# Designing a minibinder against an S8 family serine peptidase

The starting design was an 85-residue minibinder that laid two helices, a loop and a short terminal strand against an S8 family serine peptidase from Enterobacteriaceae, whose sequence here may represent a single domain. All structures and outcomes were computed from models of the complex, and none was measured.

Target: MKIITLFMIFFLTSCTTHNEQKTYENTERVIVTYSEGSKSIILADASRAGLPVVYEMNNMNIVVLSIPEKNVEQVIKRLESLDGVLGVQKDRKEVSLQ

Starting design: DLLDEVYSIKMSRTEFIVFRRALLKLSEAKKNGDYEKIENIIDEFIEFLKDENTDNEVLIEIIFRFLKNGDEEFIERFLKFEPVQ

The predicted pose of the binder on its target:
């Protein structure tokens, strides 16, 4: 058995443990753009509210959160009020610049 | 025209925001001569595209053309336009 195969099995087990428990809940992704130094404020708020972090893009200062649809507008308004948040947008269908 | 090419690409809202942010950060890193940050931004963007399973390789080509040519006018024009709602 190759080391790569063992690593893939471990990785799949970790993924299974983390996310398979979410059933019956509709969620939306929300993109949070922040100024340098504000990541911890956003992550602390997400942790306190139990919101999964989908992406952390530290070099681009972006955090993508998964939010229950029922709460998404309330959460967006709260996130927009946090110090250092530059913008909060819902994930939507494809866009073009015109 | 590079801007016309970007306009023709079908992107999710998330792809657009990440791509726009990538260009902004790359422009800053290039001005500062911070090649390590440039590499990290590109790696982060490529990983994002793989995770989204979109295979929008044209966005990567646009980034490299921007880095090669250093067109600050393109960035200013691109960042002034908002997506049509």
């Amino acid at each position: 058995m190759k080391i790569i195969t063992l690593f893939m099995i471990f990785f799949l087990t970790s993924c299974t443990t983390h996310n398979e428990q979410k059933t019956y809940e509709n969620t939306e992704r929300v993109i949070v753009t922040y100024s340098e130094g504000s990541k911890s404020i956003i992550l602390a708020d997400a942790s306190r509210a139990g919101l999964p972090v989908v992406y952390e893009m530290n070099n681009m200062n972006i955090v993508v959160l998964s939010i229950p649809e029922k709460n998404v507008e309330q959460v967006i308004k709260r996130l927009e009020s946090l110090d250092g948040v530059l913008g909060v947008q819902k994930d939507r269908k494809e866009v073009s610049l015109q | 025209d590079l801007l016309d090419e970007v306009y023709s690409i079908k992107m999710s809202r998330t792809e657009f925001i990440v791509f726009r942010r990538a260009l902004l950060k790359l422009s800053e890193a290039k001005k500062n001569g911070d090649y390590e940050k440039i590499e990290n931004i590109i790696d982060e963007f490529i990983e994002f595209l793989k995770d989204e399973n979109t295979d929008n390789e044209v966005l990567i080509e646009i980034i490299f053309r921007f880095l090669k040519n250093g067109d600050e006018e393109f960035i200013e024009r691109f960042l002034k336009f908002e997506p049509v709602q």

The binder's helix 2 covered a largely hydrophobic surface formed by target I31, T33, M57, M60 and I62. Helix 3 ran alongside target Y55 and the N58–M60 loop, while binder M11, P83 and V84 met the target's C-terminal stretch. Each step altered the best design so far, called the incumbent, and changes were carried forward only where stated.

Step 1. S12→N and E52→R were made together. Loop residue S12 had only grazed target R92 through V95, while E52, in helix 3, had formed a salt bridge with target R29 and a hydrogen bond with Y55. Predicted binding was about the same. The pose shifted, and R52 sat near the like charge of target R29 but paired with D91, while binder F48 and D51 left target Y55. The new salt bridge may have offset the losses.

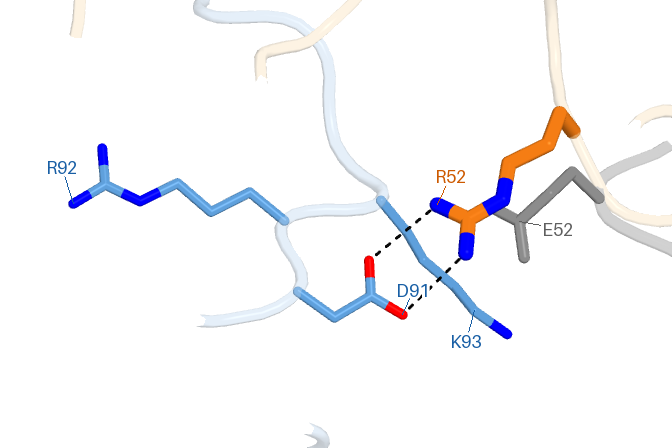
E52→R near target D91, R92 and K93, with the old binder laid onto the new pose, the old side chain gray, the new one orange and target residues blue. These views use one predicted model apiece and draw its polar contacts as dashes; some don't hold up in repeat predictions, and the text doesn't count them.

Step 2. N40→D placed a charge in helix 3, where the asparagine had rested against target N59. The calculation favored the change, and this design became the incumbent. D40 itself hardly reached N59, but binder S12 and R13 gained hydrogen bonds to target K90, D91 and K93. The benefit may have come from this distant adjustment, since the local contacts did not explain it.

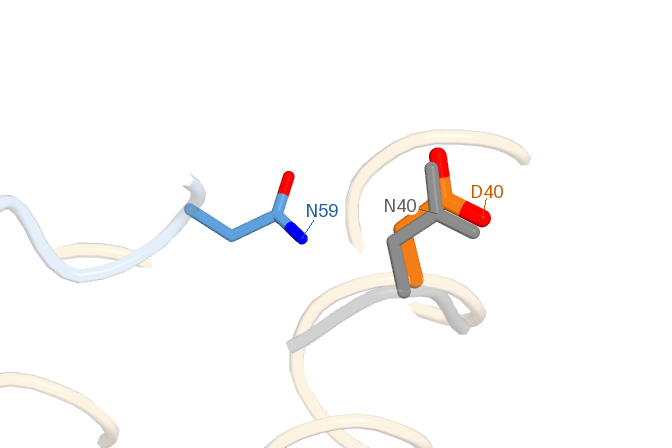
N40→D beside target N59.

Step 3. E82→H altered the binder's terminal strand, where the glutamate had just brushed target Q89. The variant performed on a par with the incumbent in silico. H82 found no lasting partner, and binder P83 and V84 lost contact with target V95 and S96, losses that this design apparently tolerated.

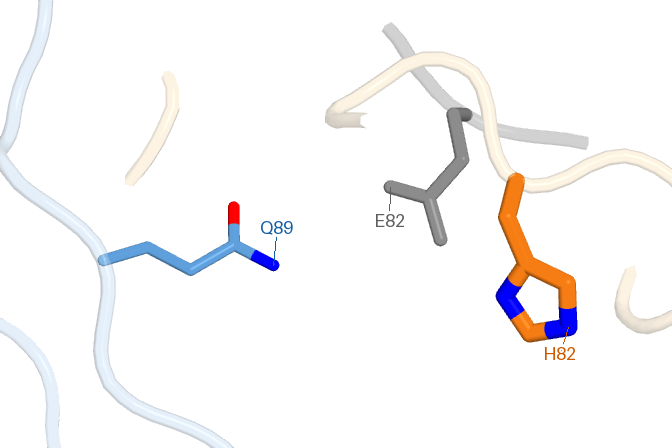
E82→H with target Q89.

Step 4. E44→D shortened a helix 3 side chain that had lain against target M57, N59 and M60 and hydrogen-bonded to the backbone of N58, N59 and M60. Predicted binding was far weaker. D44 reached only N59, and the hydrogen bonds gained by binder S12 and R13 in step 2 disappeared. With one methylene fewer, the carboxylate probably could not engage the whole loop.

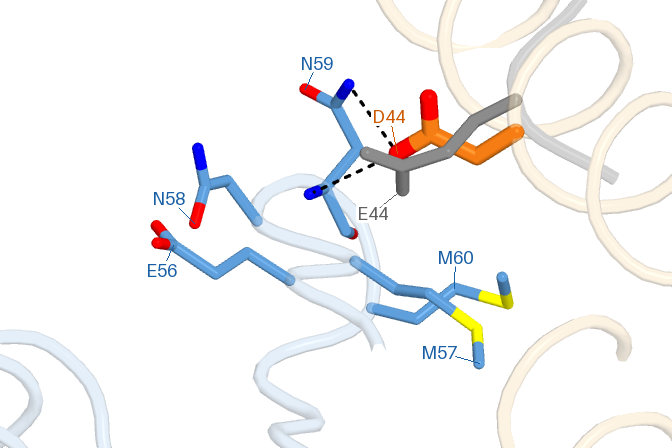
E44→D beside target E56 through M60.

Step 5. F16→H was combined with E44→D. F16, in helix 2, had leaned on target L97, and E44 had held the target's N58–M60 loop. The pair was strongly disfavored by the calculation. H16 made no persistent contact, and D44 again engaged only target N59. Because the aspartate alone had produced a large drop, any cost of the histidine could not be separated.

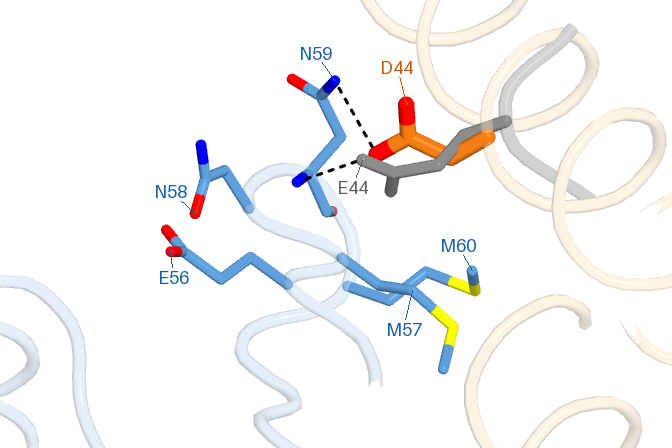
E44→D and target E56, M57, N58, N59 and M60.

Step 6. R21→Q came with E82→L. From helix 2, R21 had touched target T33, M60 and I62 and hydrogen-bonded to the M60 backbone, whereas E82 had skimmed target Q89. The calculation showed no clear preference. Q21 kept the hydrogen bond and the contacts with T33 and I62, while L82 had no steady partner. Glutamine seemed able to do most of the arginine's work without its charge.

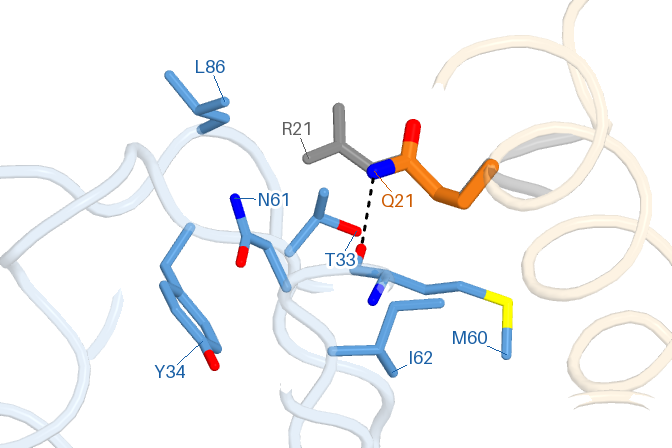
R21→Q among target T33, Y34, M60, N61 and I62.

Step 7. E44→L and F81→M were introduced together. E44 had bonded to the backbone of the target's N58–M60 loop, and loop residue F81 had lacked a regular contact. The variant underperformed in silico. L44 still touched target M57 and M60, and M81 reached target L97. The likely cost was the loss of hydrogen bonds that a leucine side chain cannot make, although this step did not isolate it.

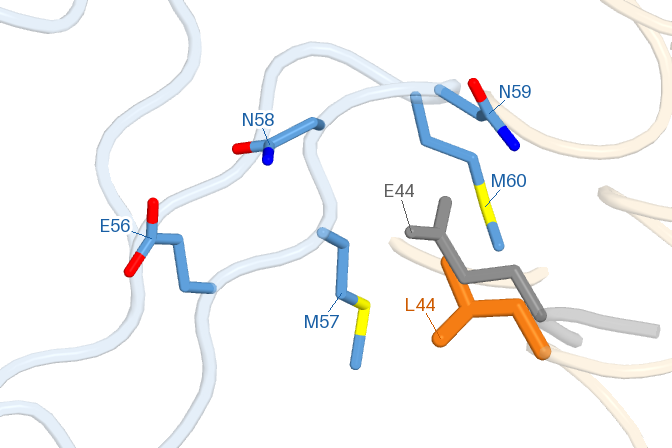
E44→L against target E56 through M60.

Step 8. S12→N was paired with D51→L. S12 had contacted target K93 and shared a backbone hydrogen bond with it, and D51, in helix 3, had lain against target Y55. The pair was predicted to destabilize the complex. Both new residues kept those neighbors, but the backbone bond to K93 vanished, as did one from binder R13 to target D91. A disturbed binder loop was a plausible cause, though neither change was tested alone.

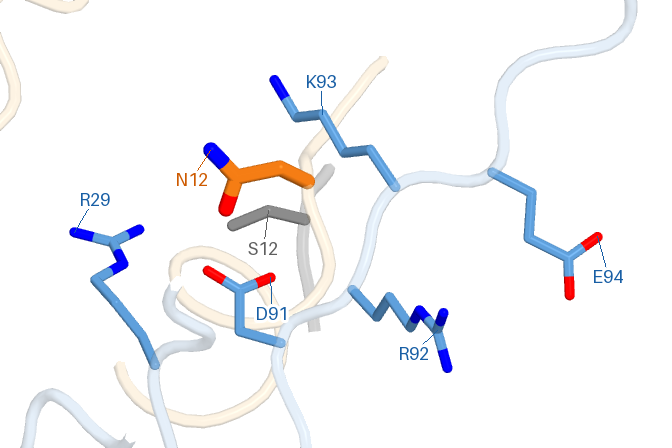
S12→N near target R29 and D91 through E94.

Step 9. R13→L replaced a helix 2 arginine that had hydrogen-bonded to the backbone of target K90 and lain against D91 and R92, close to the latter's positive charge. The variant outperformed the incumbent in silico and replaced it. L13 gave up the K90 bond but kept its own backbone bonds to D91 and R92, and binder F81 and E82 gained contacts with target Q98. Leucine probably relieved charge repulsion while preserving the packing.

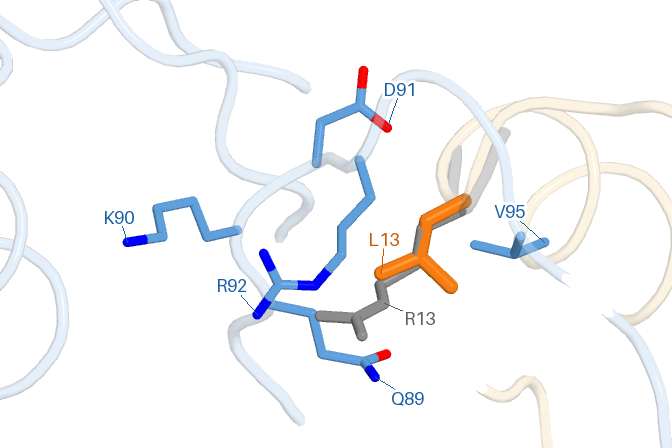
R13→L among target Q89, K90, D91, R92 and V95.

Step 10. K25→R and E82→D each conserved a charge. K25, in helix 2, had touched target M60 and hydrogen-bonded to N61, and E82 had shared a backbone hydrogen bond with target Q98. Predicted binding was weaker. R25 traded the lysine's contacts for a salt bridge with target E36, and D82 disengaged. Either loss could have outweighed the new ion pair.

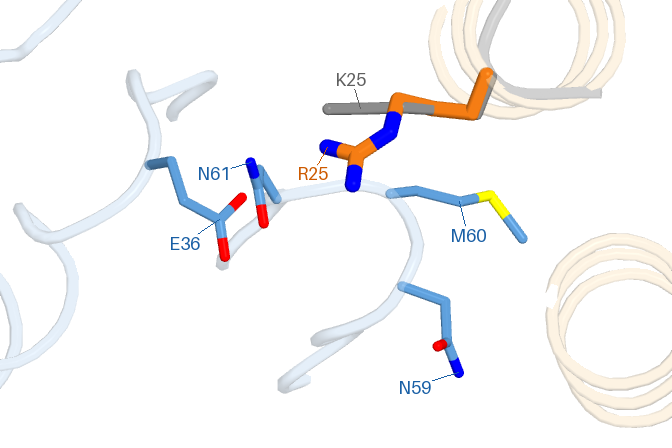
K25→R with target E36, N59, M60 and N61.

Step 11. E82→H was tried again, now in a design where E82 bonded to the backbone of target Q98. Predicted binding was essentially unchanged. H82 made only glancing contact with target S96 and Q98, and binder F81 slipped off target L97. The Q98 bond therefore appeared dispensable here, which cast some suspicion on K25→R in the previous step.

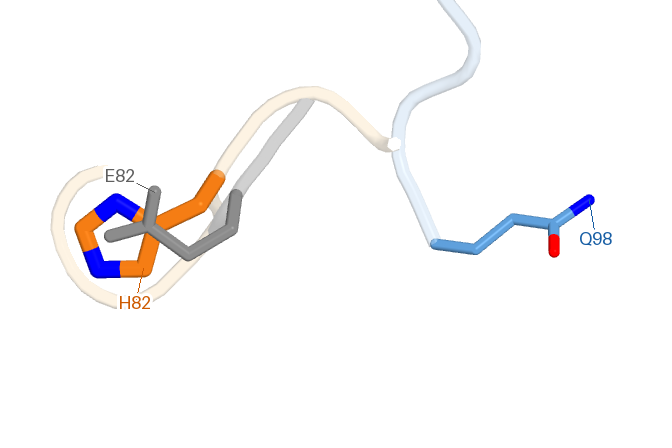
E82→H beside target Q98.

Step 12. T14→L enlarged a helix 2 residue that had touched target I31 and hydrogen-bonded to D91 through both side chain and backbone. The calculation rated the two designs about equal. L14 lost the side-chain bond but spread across target I31, Y55 and V64. Added hydrophobic contact seemed to balance the lost polar one.

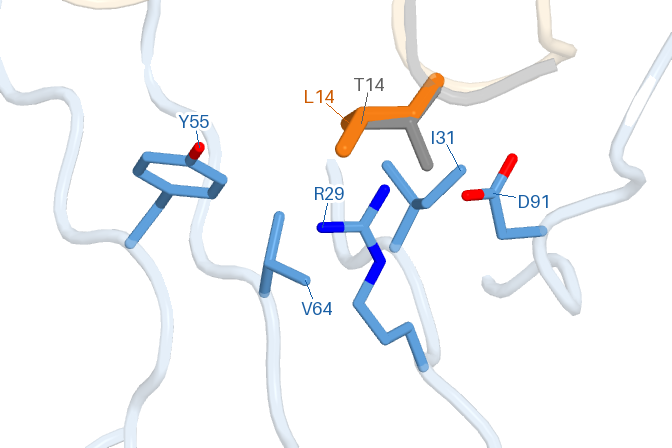
T14→L among target R29, I31, Y55, V64 and D91.

Step 13. E52→K reversed the charge of the residue that had paired with target R29 and hydrogen-bonded to Y55. The change was roughly neutral in silico. K52 lost the salt bridge but still lay against Y55 and bonded to it. Together with step 1, this suggested that the ion pair with R29 contributed little, as is common where water competes for surface charges.

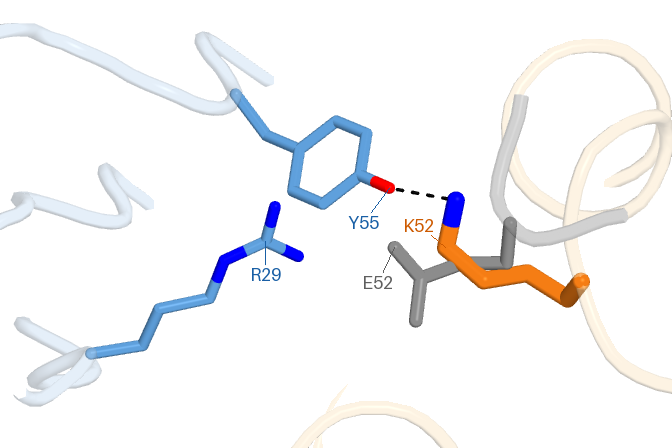
E52→K with target R29 and Y55.

Step 14. Y7→K accompanied R21→Q. Y7, in helix 1, had rested on target L97 and Q98, and R21 had contacted target T33, M60 and I62 while bonding to the backbone of Y34 and M60. The pair was predicted to stabilize the complex, and both changes entered the incumbent. K7 scarcely reached L97, and Q21 retained the arginine's contacts except the Y34 bond. These contacts did not explain the gain. R21→Q had been part of a neutral pair in step 6, but in a different design, so neither change could be credited alone.

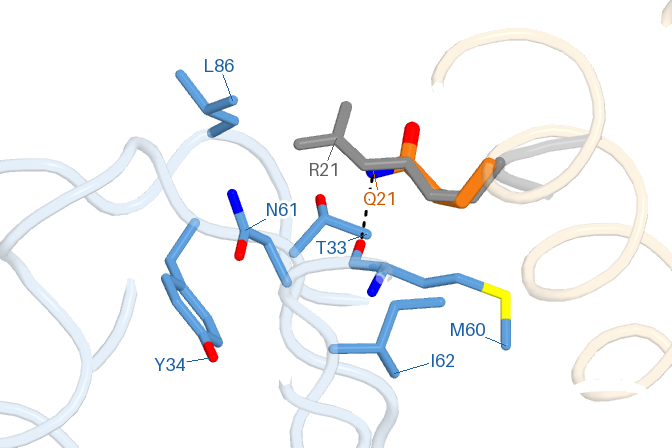
R21→Q with target T33, Y34, M60, N61, I62 and L86.

Step 15. S12→E was made with V84→I. S12 had touched target K93, and V84, in the terminal strand, had touched target Q98 and shared a backbone hydrogen bond with S96. The calculation disfavored the variant. E12 formed a salt bridge with target R29 but also approached the negative charge of D91, while I84 kept the valine's contacts. Repulsion at position 12 was a plausible cause, though the two effects were not separated.

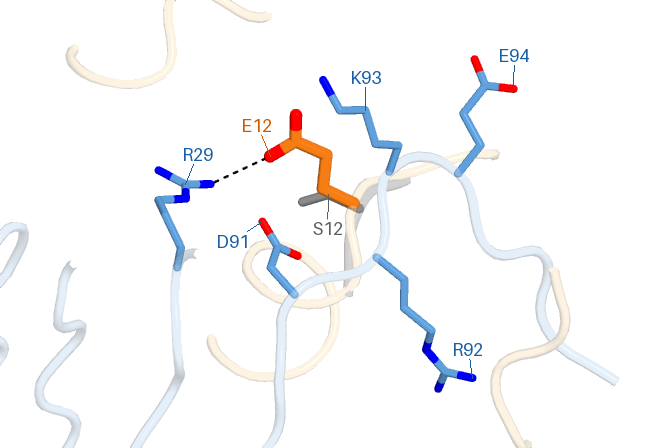
S12→E near target R29, D91, R92, K93 and E94.

Step 16. E82→H was applied to the updated incumbent, in which E82 still bonded to the backbone of target Q98. This time predicted binding was weaker. H82 lost hold of the target, and binder F81, P83 and V84 lost interactions with target L97, V95 and S96, respectively. The terminal strand seemed to loosen more extensively than in steps 3 and 11, suggesting that tolerance at this position depended on the rest of the binder.

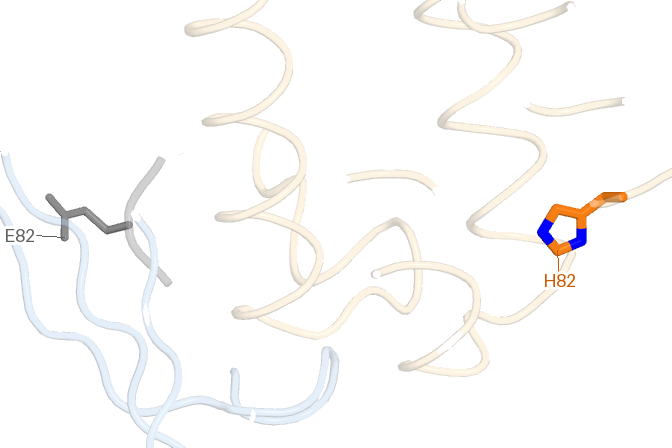
E82→H with the old binder laid onto the new pose and no target residue near enough to be drawn.

Step 17. E44→L was made alone, removing the carboxylate that had bonded to the backbone of target N58, N59 and M60. The design underperformed the incumbent in silico. L44 stayed against target M57 and M60 without those bonds, and binder K37 lost its hydrogen bond to target N59. Hydrophobic contact apparently could not replace the polar network. Aspartate had fared worse still in an earlier design, perhaps because it lost the methionine contacts and left a charge poorly satisfied.

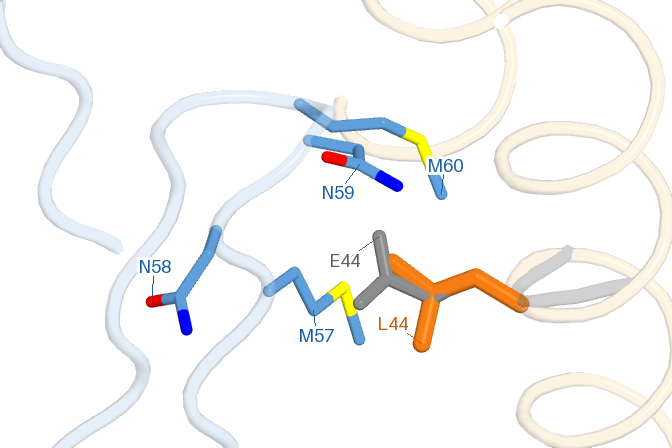
E44→L beside target M57 through M60, with the old binder laid onto the new pose.

Step 18. I41→V trimmed a helix 3 residue that had only grazed target N59 and M60. Predicted binding stayed about level. V41 settled against M60, and binder K37 moved its hydrogen bond from the side chain of target N59 to its backbone. Such small rearrangements at the edge of the interface seemed to matter little.

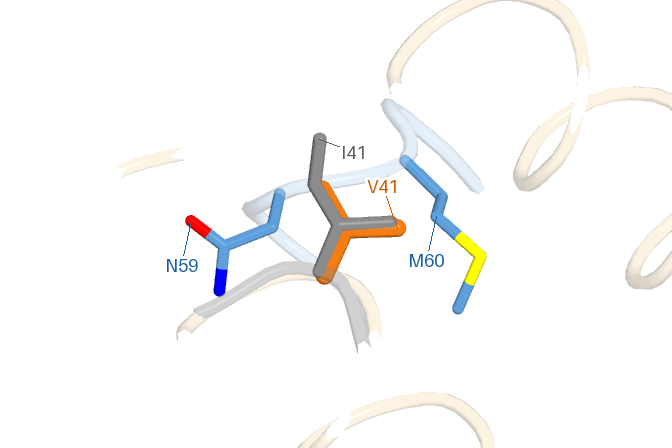
I41→V next to target N59 and M60.

The best design overall was the incumbent from step 14, carrying Y7→K, R13→L, R21→Q and N40→D. Its predicted binding was far stronger than that of the starting design, and its interface was modeled with confidence.

Final design: DLLDEVKSIKMSLTEFIVFRQALLKLSEAKKNGDYEKIEDIIDEFIEFLKDENTDNEVLIEIIFRFLKNGDEEFIERFLKFEPVQ

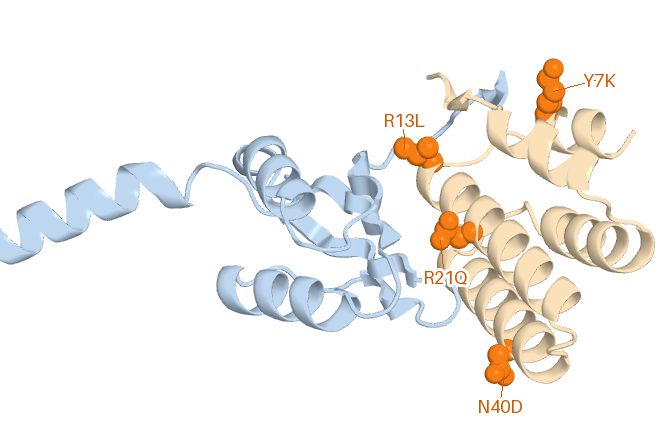
The whole final complex, with the target pale blue, the binder pale orange and the side chains that differ from the start as orange spheres.

The predictions favored a binder that combined hydrophobic cover with hydrogen bonds to the target's backbone. The clearest preference was for glutamate at binder position 44, long and polar enough to engage the target's N58–M60 loop. Leucine was preferred to arginine at position 13, beside target R92, and aspartate to asparagine at 40, while glutamine at 21 and lysine at 7 were favored as a pair. Binder I17, V18 and F48 covered target I31, Y55, M57, M60 and I62, although they were never varied. Binder M11, E82 and V84 paired with the backbone of the target's C-terminal stretch, and positions 14, 41 and 52 tolerated the alternatives tried.

The calculations argued against shortening binder E44 or making it hydrophobic. Less firmly, they argued against replacing the small serine at position 12 or the lysine at 25, and against loosening the terminal strand. No variant whose new side chain formed a salt bridge was favored, so preserving backbone hydrogen bonds and avoiding nearby like charges appeared the better guide to this target.